Mutating a nanobody against L-rhamnose mutarotase

The target is a bacterial L-rhamnose mutarotase: MKRIAEIIRVKKDRLSEYVKLHNNIPDEVLVEIKKANISNYSIFLDKETLFAYFEYTGDDFERDMSRMAKSEIIKIWWRKTDLCQEPFLDRDQGDWWKKLEQVFLWSK

The binder starts as this nanobody, numbered sequentially along its chain: EVKLVESGGGLVQPGGSLRLSCAASGSISDLNAVGWYRQTPGKQRDLVADITRDGRTAYGDSVKGRFTISRDNTKNTVYLQMNSLKPEDTAVYYCYGPYQLGLSYWGQGTQVTVSS

Predicted structure:
């Protein structure tokens, strides 16, 4: 299992749009997320910072993400959400979201 | 799978100009952005410029005012116009395209050398 936490900024003038999009997320997007072995996906907002957390339970992360990325449903969804986002300048090279370091894990 | 291929590198005198191209095998409108990093030997890659799907641009401090990034969706290509080149601009220039969920695509790089 991989635990992924990432941050990105939301544009000030698109914050309400971003929240509205996720209040009305299409079921087909959720099906694709599930097919990619992603669970417990949540996004939190503080001012203009979005914090995403999700868990990956598959056996080949890059393969599963690459398959998901080919979905036309996902492409359409991400076109809408990325218009609302603004990446951090100090993110890892080539990334859109900035990856966060896990500094503590307690699992039952 | 999106493949990115750079072209337009070469040798140029200080003060000269070059135009780099990055052609995509898939649609560049599927990527969140397309842009350029550069790397000199022994150093980390530095952001040169990128352009988002909706046309917003960002530039590294050292190239602002000299370099211009643009995209042509009909040719599926991103261009980097490099003017007033300096010896410090000598590097391998990599086209890149970030995507969601840690996916990103990188070209093989094209050498730019600024030397008299």

Every structure and every effect on binding below is a computational prediction, and none is a measurement.

Does a candidate with S to K at position 29, D to E at 30 and N to R at 32 in CDR1, plus Y to E at 96 in CDR3, hold the target more tightly? Seemingly not; its predicted grip loosens. Neither it nor the starting design settles into a reliable pose, so contacts cannot say why. The start remains the reference, the best design so far and the one each new candidate is built on.

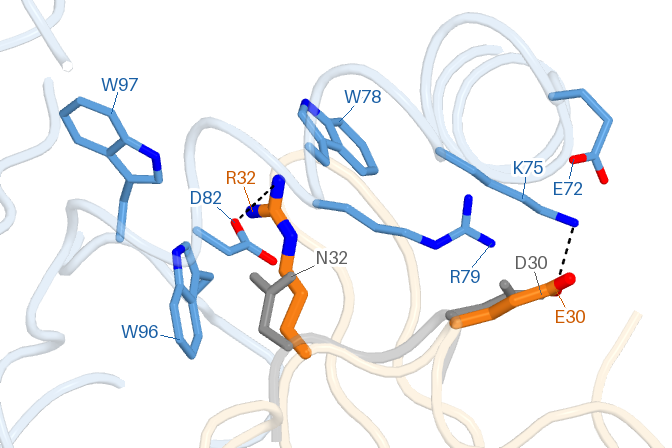
N to R at 32 and D to E at 30 near target K75, R79 and D82, with old side chains gray, new ones orange and target residues blue. Only one of the repeated predictions is pictured each time, with dashes for its possible hydrogen bonds; the description keeps to bonds found in a majority of the models.

With Y to E at position 99 in CDR3, does the binder become less sticky? No, it is predicted to be about equally sticky. Trading an aromatic ring for a negative charge leaves the pose uncertain, and the reference stays.

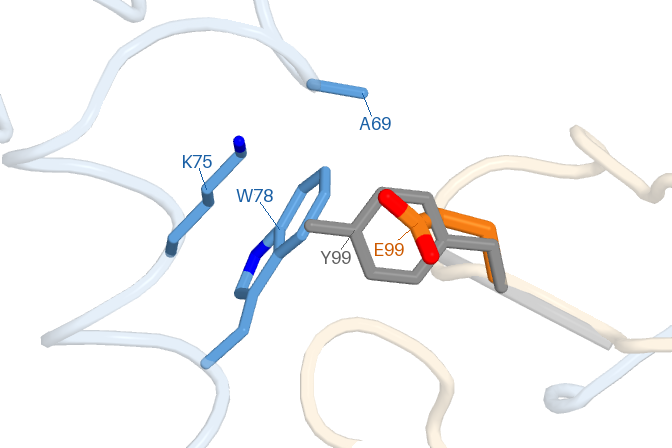
Y to E at 99, with target A69, K75 and W78.

Does the binder lose affinity with A to V at position 33 in CDR1, R to Q at 56 in CDR2, and P to Q at 98 and Y to N at 99 in CDR3? Yes, predicted affinity falls. There is still no trustworthy pose to interpret, and all four mutations are dropped.

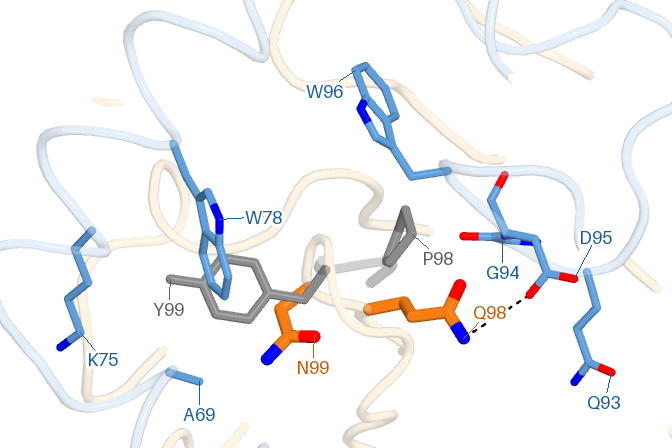
P to Q at 98 and Y to N at 99, with target W78, G94 and W96.

Do S to F at position 29, N to F at 32, R to W at 53 and Y to W at 99 tighten the hold? Seemingly not; the modelled hold weakens. Large aromatic rings can bury plenty of surface, but spreading them over all three CDRs yields no well-defined complex here.

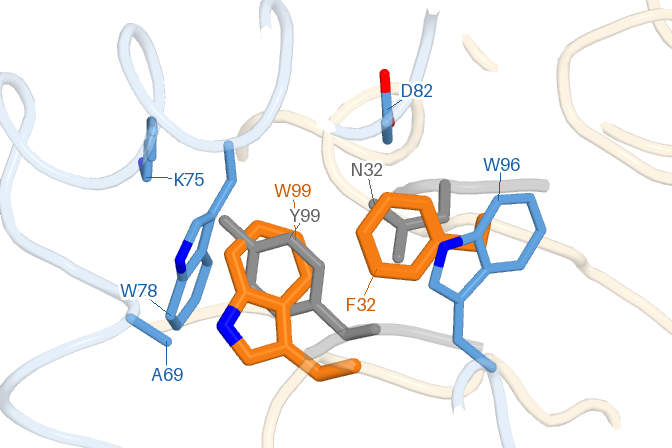
Y to W at 99 and N to F at 32, with target W78, D82 and W96.

Is the binder less sticky with R to Q at position 53 in CDR2 and Q to W at 100 in CDR3? Yes, it is computed to be less sticky. One mutation removes a charge and the other replaces a polar amide with a bulky ring. With the placement still unresolved, neither can be singled out, and neither is kept.

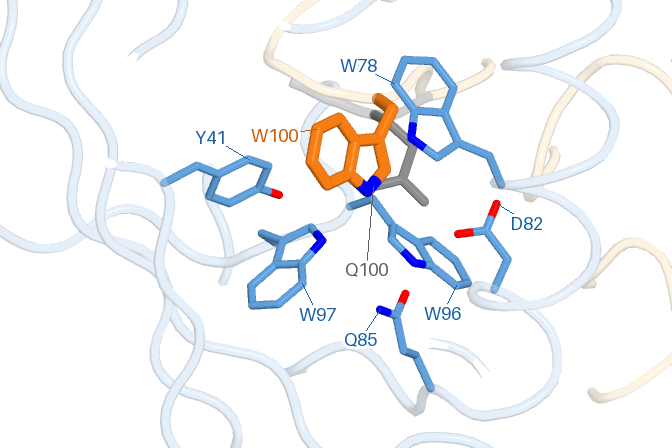
Q to W at 100, with target W78, D82, Q85 and W97.

Does P to A at position 98 in CDR3 cost affinity? No, predicted affinity rises, and this candidate becomes the reference. A credible pose now appears, with A98 just grazing the target's G94. So light a touch hardly explains the gain. Proline restricts the backbone, and alanine may let CDR3 take a better shape while adding little bulk. The earlier candidate with glutamine here also lacked proline, but it had a longer side chain and three other mutations.

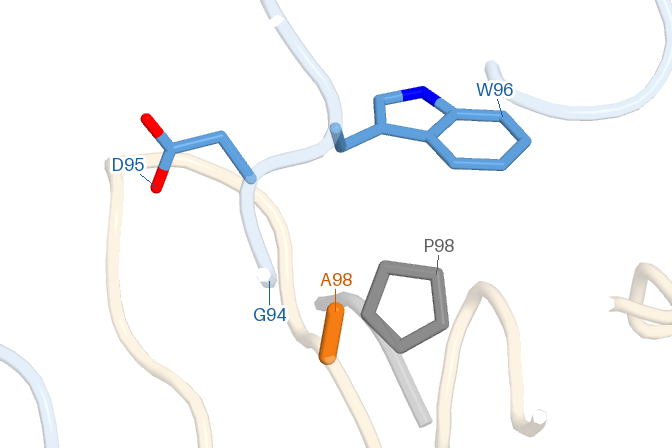
P to A at 98, with target G94, D95 and W96.

Does N to A at position 32 in CDR1 give a tighter grip? Seemingly yes; the predicted grip tightens, and A32 is carried forward. N32 hydrogen-bonds to the target's D82 and rests against its W96, while alanine simply packs against both. The binder's R53 gains contact with target L83, and its R56 gives up a hydrogen bond to the D82 backbone. A close fit appears to matter more here than hydrogen bonding, perhaps because the smaller residue lets the surfaces settle together.

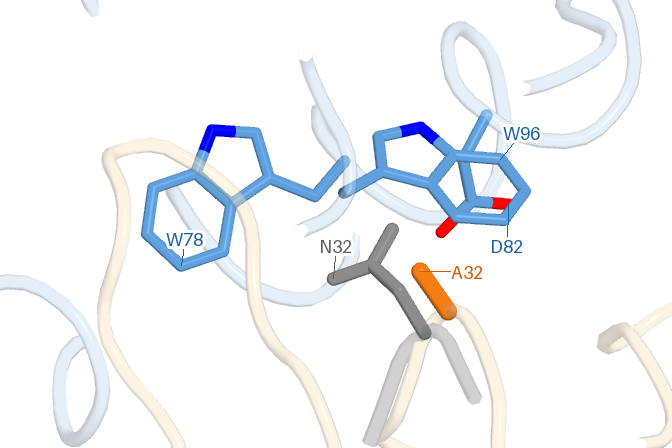
N to A at 32, with target W78, D82 and W96.

Does the binder become less sticky with S to R at position 29, D to Y at 30, R to L at 56 and L to G at 103? Yes, far less sticky in the prediction. D30 forms salt bridges with K75 and R79 on a target helix, whereas tyrosine can only lie against them. Positions 29, 56 and 103 lose touch with target R79, E86 and M65 respectively. The binder's L101 also leaves M65, though its Q100 gains packing on target D82. Lost charge pairing and lost hydrophobic contact are both plausible causes, and the reference stands.

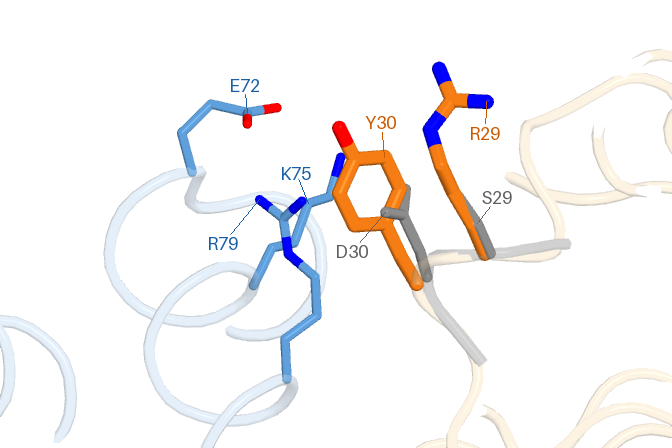
D to Y at 30 and S to R at 29, with target E72, K75 and R79.

Is affinity lost with R to M at position 56 and L to I at 103? No, predicted affinity is about the same. Methionine lies against the target's E86, as arginine does, and also reaches its K11. Isoleucine preserves the hydrophobic contact with target M65, while the binder's Q100 loses a hydrogen bond to target Q85. The pair seems tolerated but is not adopted.

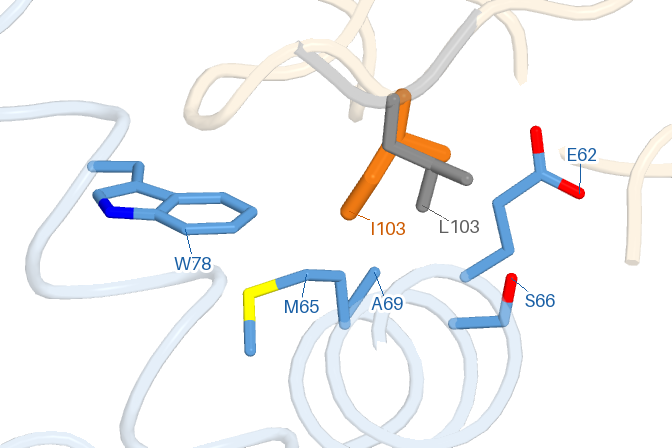
L to I at 103, with target M65, S66 and W78.

Does S to N at position 104 in CDR3 strengthen the hold? Seemingly not; the modelled hold stays similar. Serine sits against G94 in a target loop. Asparagine keeps that contact and adds hydrogen bonds to the G94 backbone and to D95. Such bonds may do little more than replace bonds to water, and the reference is unchanged.

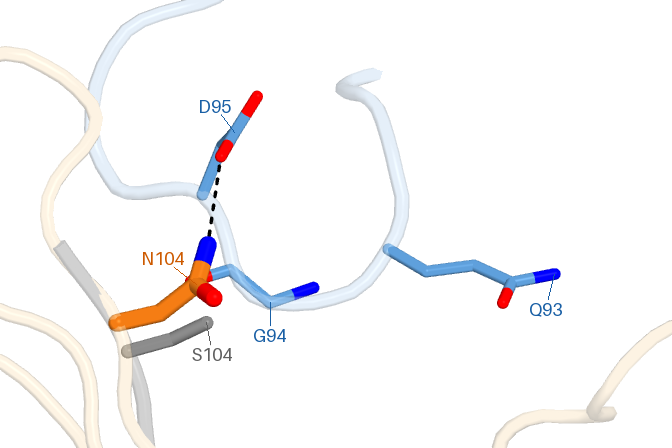
S to N at 104, with target Q93, G94 and D95.

When Y to A at position 99 accompanies S to N at 104, is the binder less sticky? No, it is predicted to be stickier, and both mutations enter the reference. Y99 lies against target A69 and W78, while A99 only brushes target W96. The binder's L103 now reaches target S66 and W78, although its Q100 loses packing on W96. N104 again touches G94 and bonds to D95. Since N104 alone makes little difference, the gain points to A99, by itself or in partnership. Removing the ring may clear room for L103.

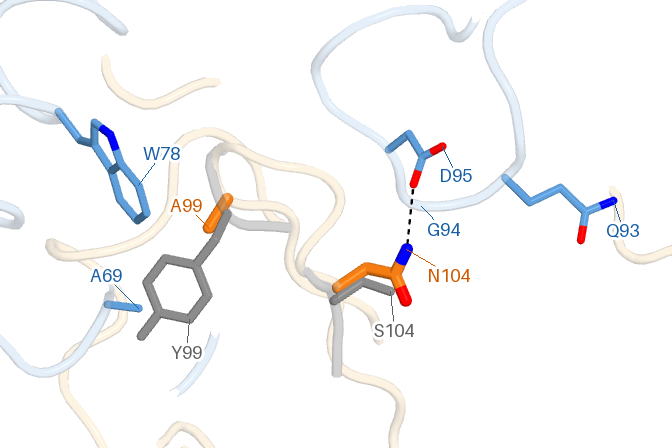
S to N at 104 and Y to A at 99, with target A69, W78, G94 and D95.

Does affinity drop with S to L at position 29, V to M at 34, R to G at 53 and L to F at 101? No, computed affinity improves, and all four are kept. L101 in CDR3 sits among the target's F54, M65, M68 and W78. Phenylalanine retains these and extends to I38 and Y41, as suits a larger ring in a hydrophobic pocket. L29 packs against target R79, which serine only skims. Glycine at 53 gives up arginine's packing and its salt bridge with target D82, but also removes a positive charge from beside R79. Position 34 has no lasting target contact either way. Fuller pocket packing is an attractive explanation, though no mutation here is tested alone.

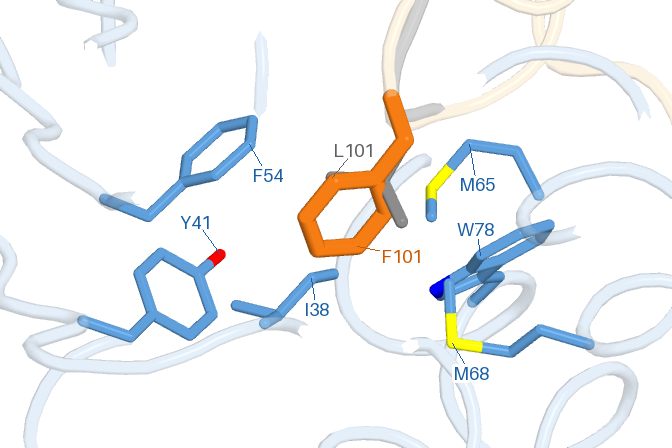
L to F at 101, with target I38, Y41, F54, M65, M68 and W78.

Do A to N at position 58 in CDR2 and N to Q at 104 make the binder hold on more tightly? Seemingly yes; the predicted hold is firmer, and this candidate becomes the reference. The longer glutamine keeps the contact with target G94 and the bond to D95, and adds a hydrogen bond to the backbone of target Q93. N58 faintly touches target L89, where alanine has no steady contact, and the binder's W106 comes away from Q93 and G94. The extra reach at 104 may help, but the two mutations share the result.

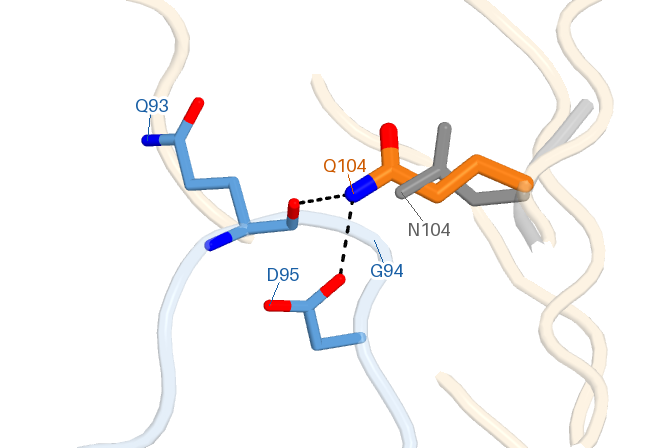
N to Q at 104, with target Q93, G94 and D95.

Is the binder less sticky with L to W at position 29, A to I at 32, N to V at 58 and Q to S at 104? Yes, its predicted stickiness falls sharply, so the reference stays. Tryptophan scarcely meets target R79, serine loses the hydrogen bonds to target Q93 and D95, and the binder's L103 slips off target W78. I32 still touches target D82 and W96, possibly with too much bulk. V58 packs on target L89, and the binder's R45, D54 and R56 pick up contacts too, evidently without making up the loss.

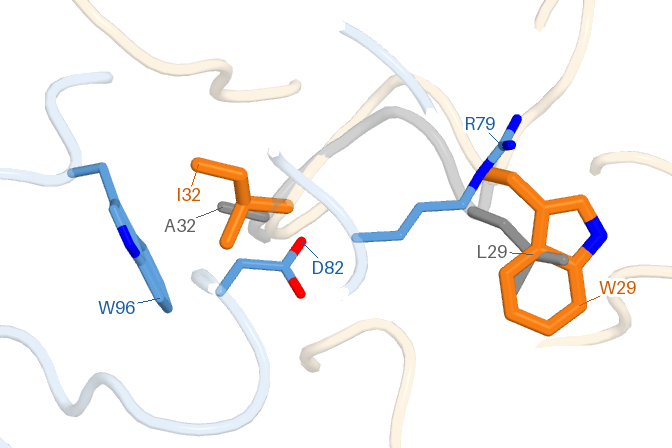
A to I at 32 and L to W at 29, with target R79, D82 and W96.

Does A to V at position 32 alone cost affinity? Yes, the predicted loss is large, and alanine stays. Valine touches the same target residues, D82 and W96, but the binder's L29 loses target R79 and its L103 loses target W78. The branched side chain probably acts as a wedge, disturbing contacts elsewhere. That fits alanine's advantage over asparagine, and the poor showing of the candidates carrying isoleucine, arginine or phenylalanine here.

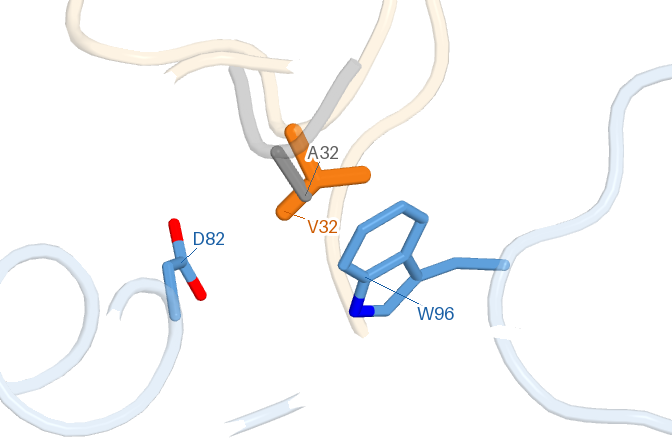
A to V at 32, with target D82 and W96.

Does Q to H at position 104 tighten the grip? Seemingly not; the computed grip loosens, and glutamine remains. Histidine still touches the target's G94 and bonds to its D95, but misses the Q93 backbone. Serine and asparagine miss it too, which suggests that glutamine's long, flexible amide suits this loop.

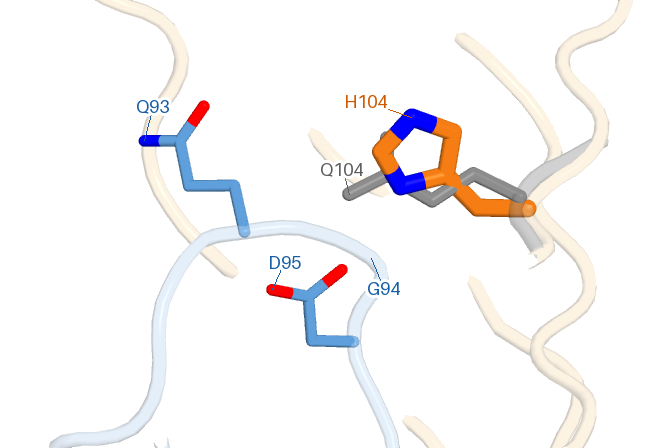
Q to H at 104, with target Q93, G94 and D95.

With R to K at position 56 in CDR2, does the binder become less sticky? No, it is modelled as about equally sticky. In the reference, R56 forms a salt bridge with target E86 while sitting near the like-charged target K11. Lysine keeps the bridge and avoids that close approach, to no clear benefit, so arginine is retained.

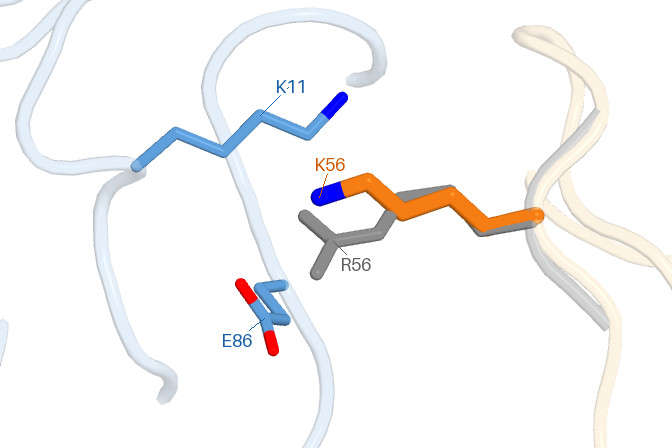
R to K at 56, with target K11 and E86.

Does the binder lose affinity with Q to L at position 100 and L to R at 103? Yes, predicted affinity drops steeply, and the pose is no longer reliable. Q100 rests on target W78 and hydrogen-bonds to target D82, Q85 and W97, bonds that a leucine side chain cannot make. L103 packs against target M65, S66 and W78, a largely nonpolar patch likely to disfavor a charge. Either mutation could be responsible, and both are discarded.

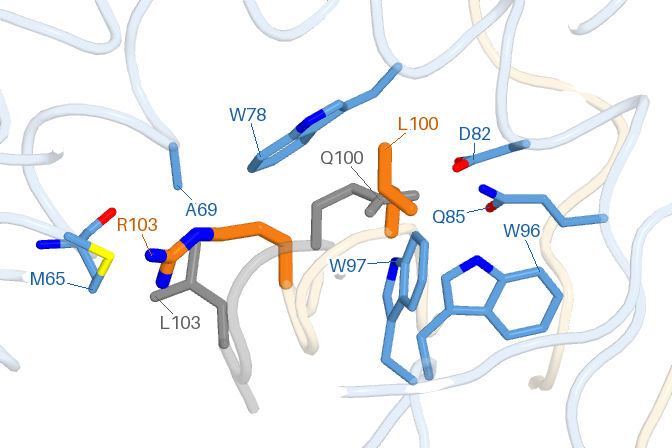
Q to L at 100 and L to R at 103, with target M65, W78, D82, Q85 and W97.

Do A to D at position 33 and G to R at 53 give a tighter hold? Seemingly not; the predicted hold is far weaker, and the pose shifts. A33 packs on target W96, whereas aspartate contacts target G94 and bonds to its backbone. Arginine replaces glycine's faint contact with target L83 by a salt bridge to D82 and packing on W96. CDR1 rearranges along the target helix: S27, D30 and L31 find new contacts, but L29 leaves R79 and D30 loses its salt bridge with K75. Earlier references carry R53 in a credible pose, so a charge beside W96 at position 33 is the likelier culprit, though it is not isolated.

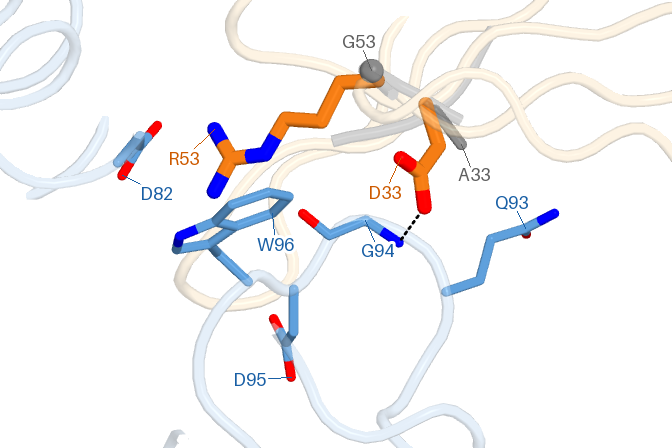
A to D at 33 and G to R at 53, with the old binder laid onto the new pose, near target D82, G94 and W96.

The best design overall is the candidate that introduces N58 and Q104. It also carries L29, A32, M34, G53, A98, A99 and F101, has a confidently modelled interface, and is predicted to bind far better than the start.

Its sequence is: EVKLVESGGGLVQPGGSLRLSCAASGSILDLAAMGWYRQTPGKQRDLVADITGDGRTNYGDSVKGRFTISRDNTKNTVYLQMNSLKPEDTAVYYCYGAAQFGLQYWGQGTQVTVSS

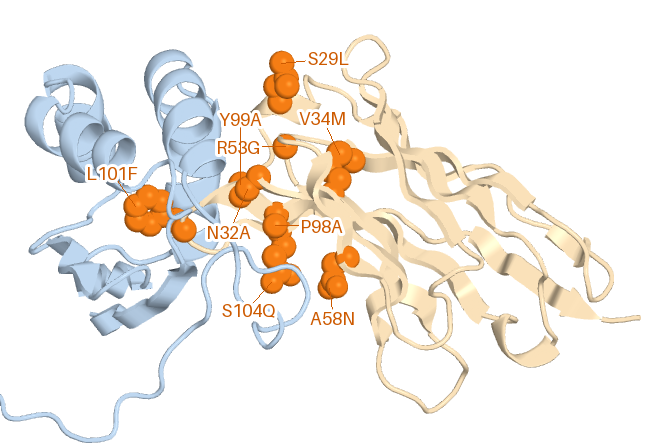
The whole final complex, with the target pale blue, the binder pale orange and side chains that differ from the start as orange spheres.

Against this target, the predictions favor a CDR3 that combines hydrophobic packing with well-placed amides. The binder's F101 fills the pocket lined by target I38, Y41, F54, M65, M68 and W78, with leucine or possibly isoleucine at 103 alongside. Q100 bonds to target D82, Q85 and W97, and Q104 to the target loop from Q93 to D95. Near target W96, the predictions favor small residues, with alanine at binder positions 32, 33, 98 and 99. The evidence is most direct at 32 and 98.

Around that core, the favored design pairs opposite charges: binder D30 with target K75 and R79, D50 with R91, D54 with K11, and arginine or lysine at 56 with E86. The binder's L29 adds packing on target R79, and its Y37, R45, T52 and Y96 support the contact with the target loop from Q93 to W96.

The predictions argue against proline at binder position 98, branching or bulk at 32, and histidine at 104. Less certainly, because these come in combinations, they disfavor tyrosine at 99, a charge at 33 or 103, and giving up the polar side chains at 30 and 100. An added hydrogen bond or salt bridge does not by itself promise better predicted binding, particularly when the surrounding fit suffers.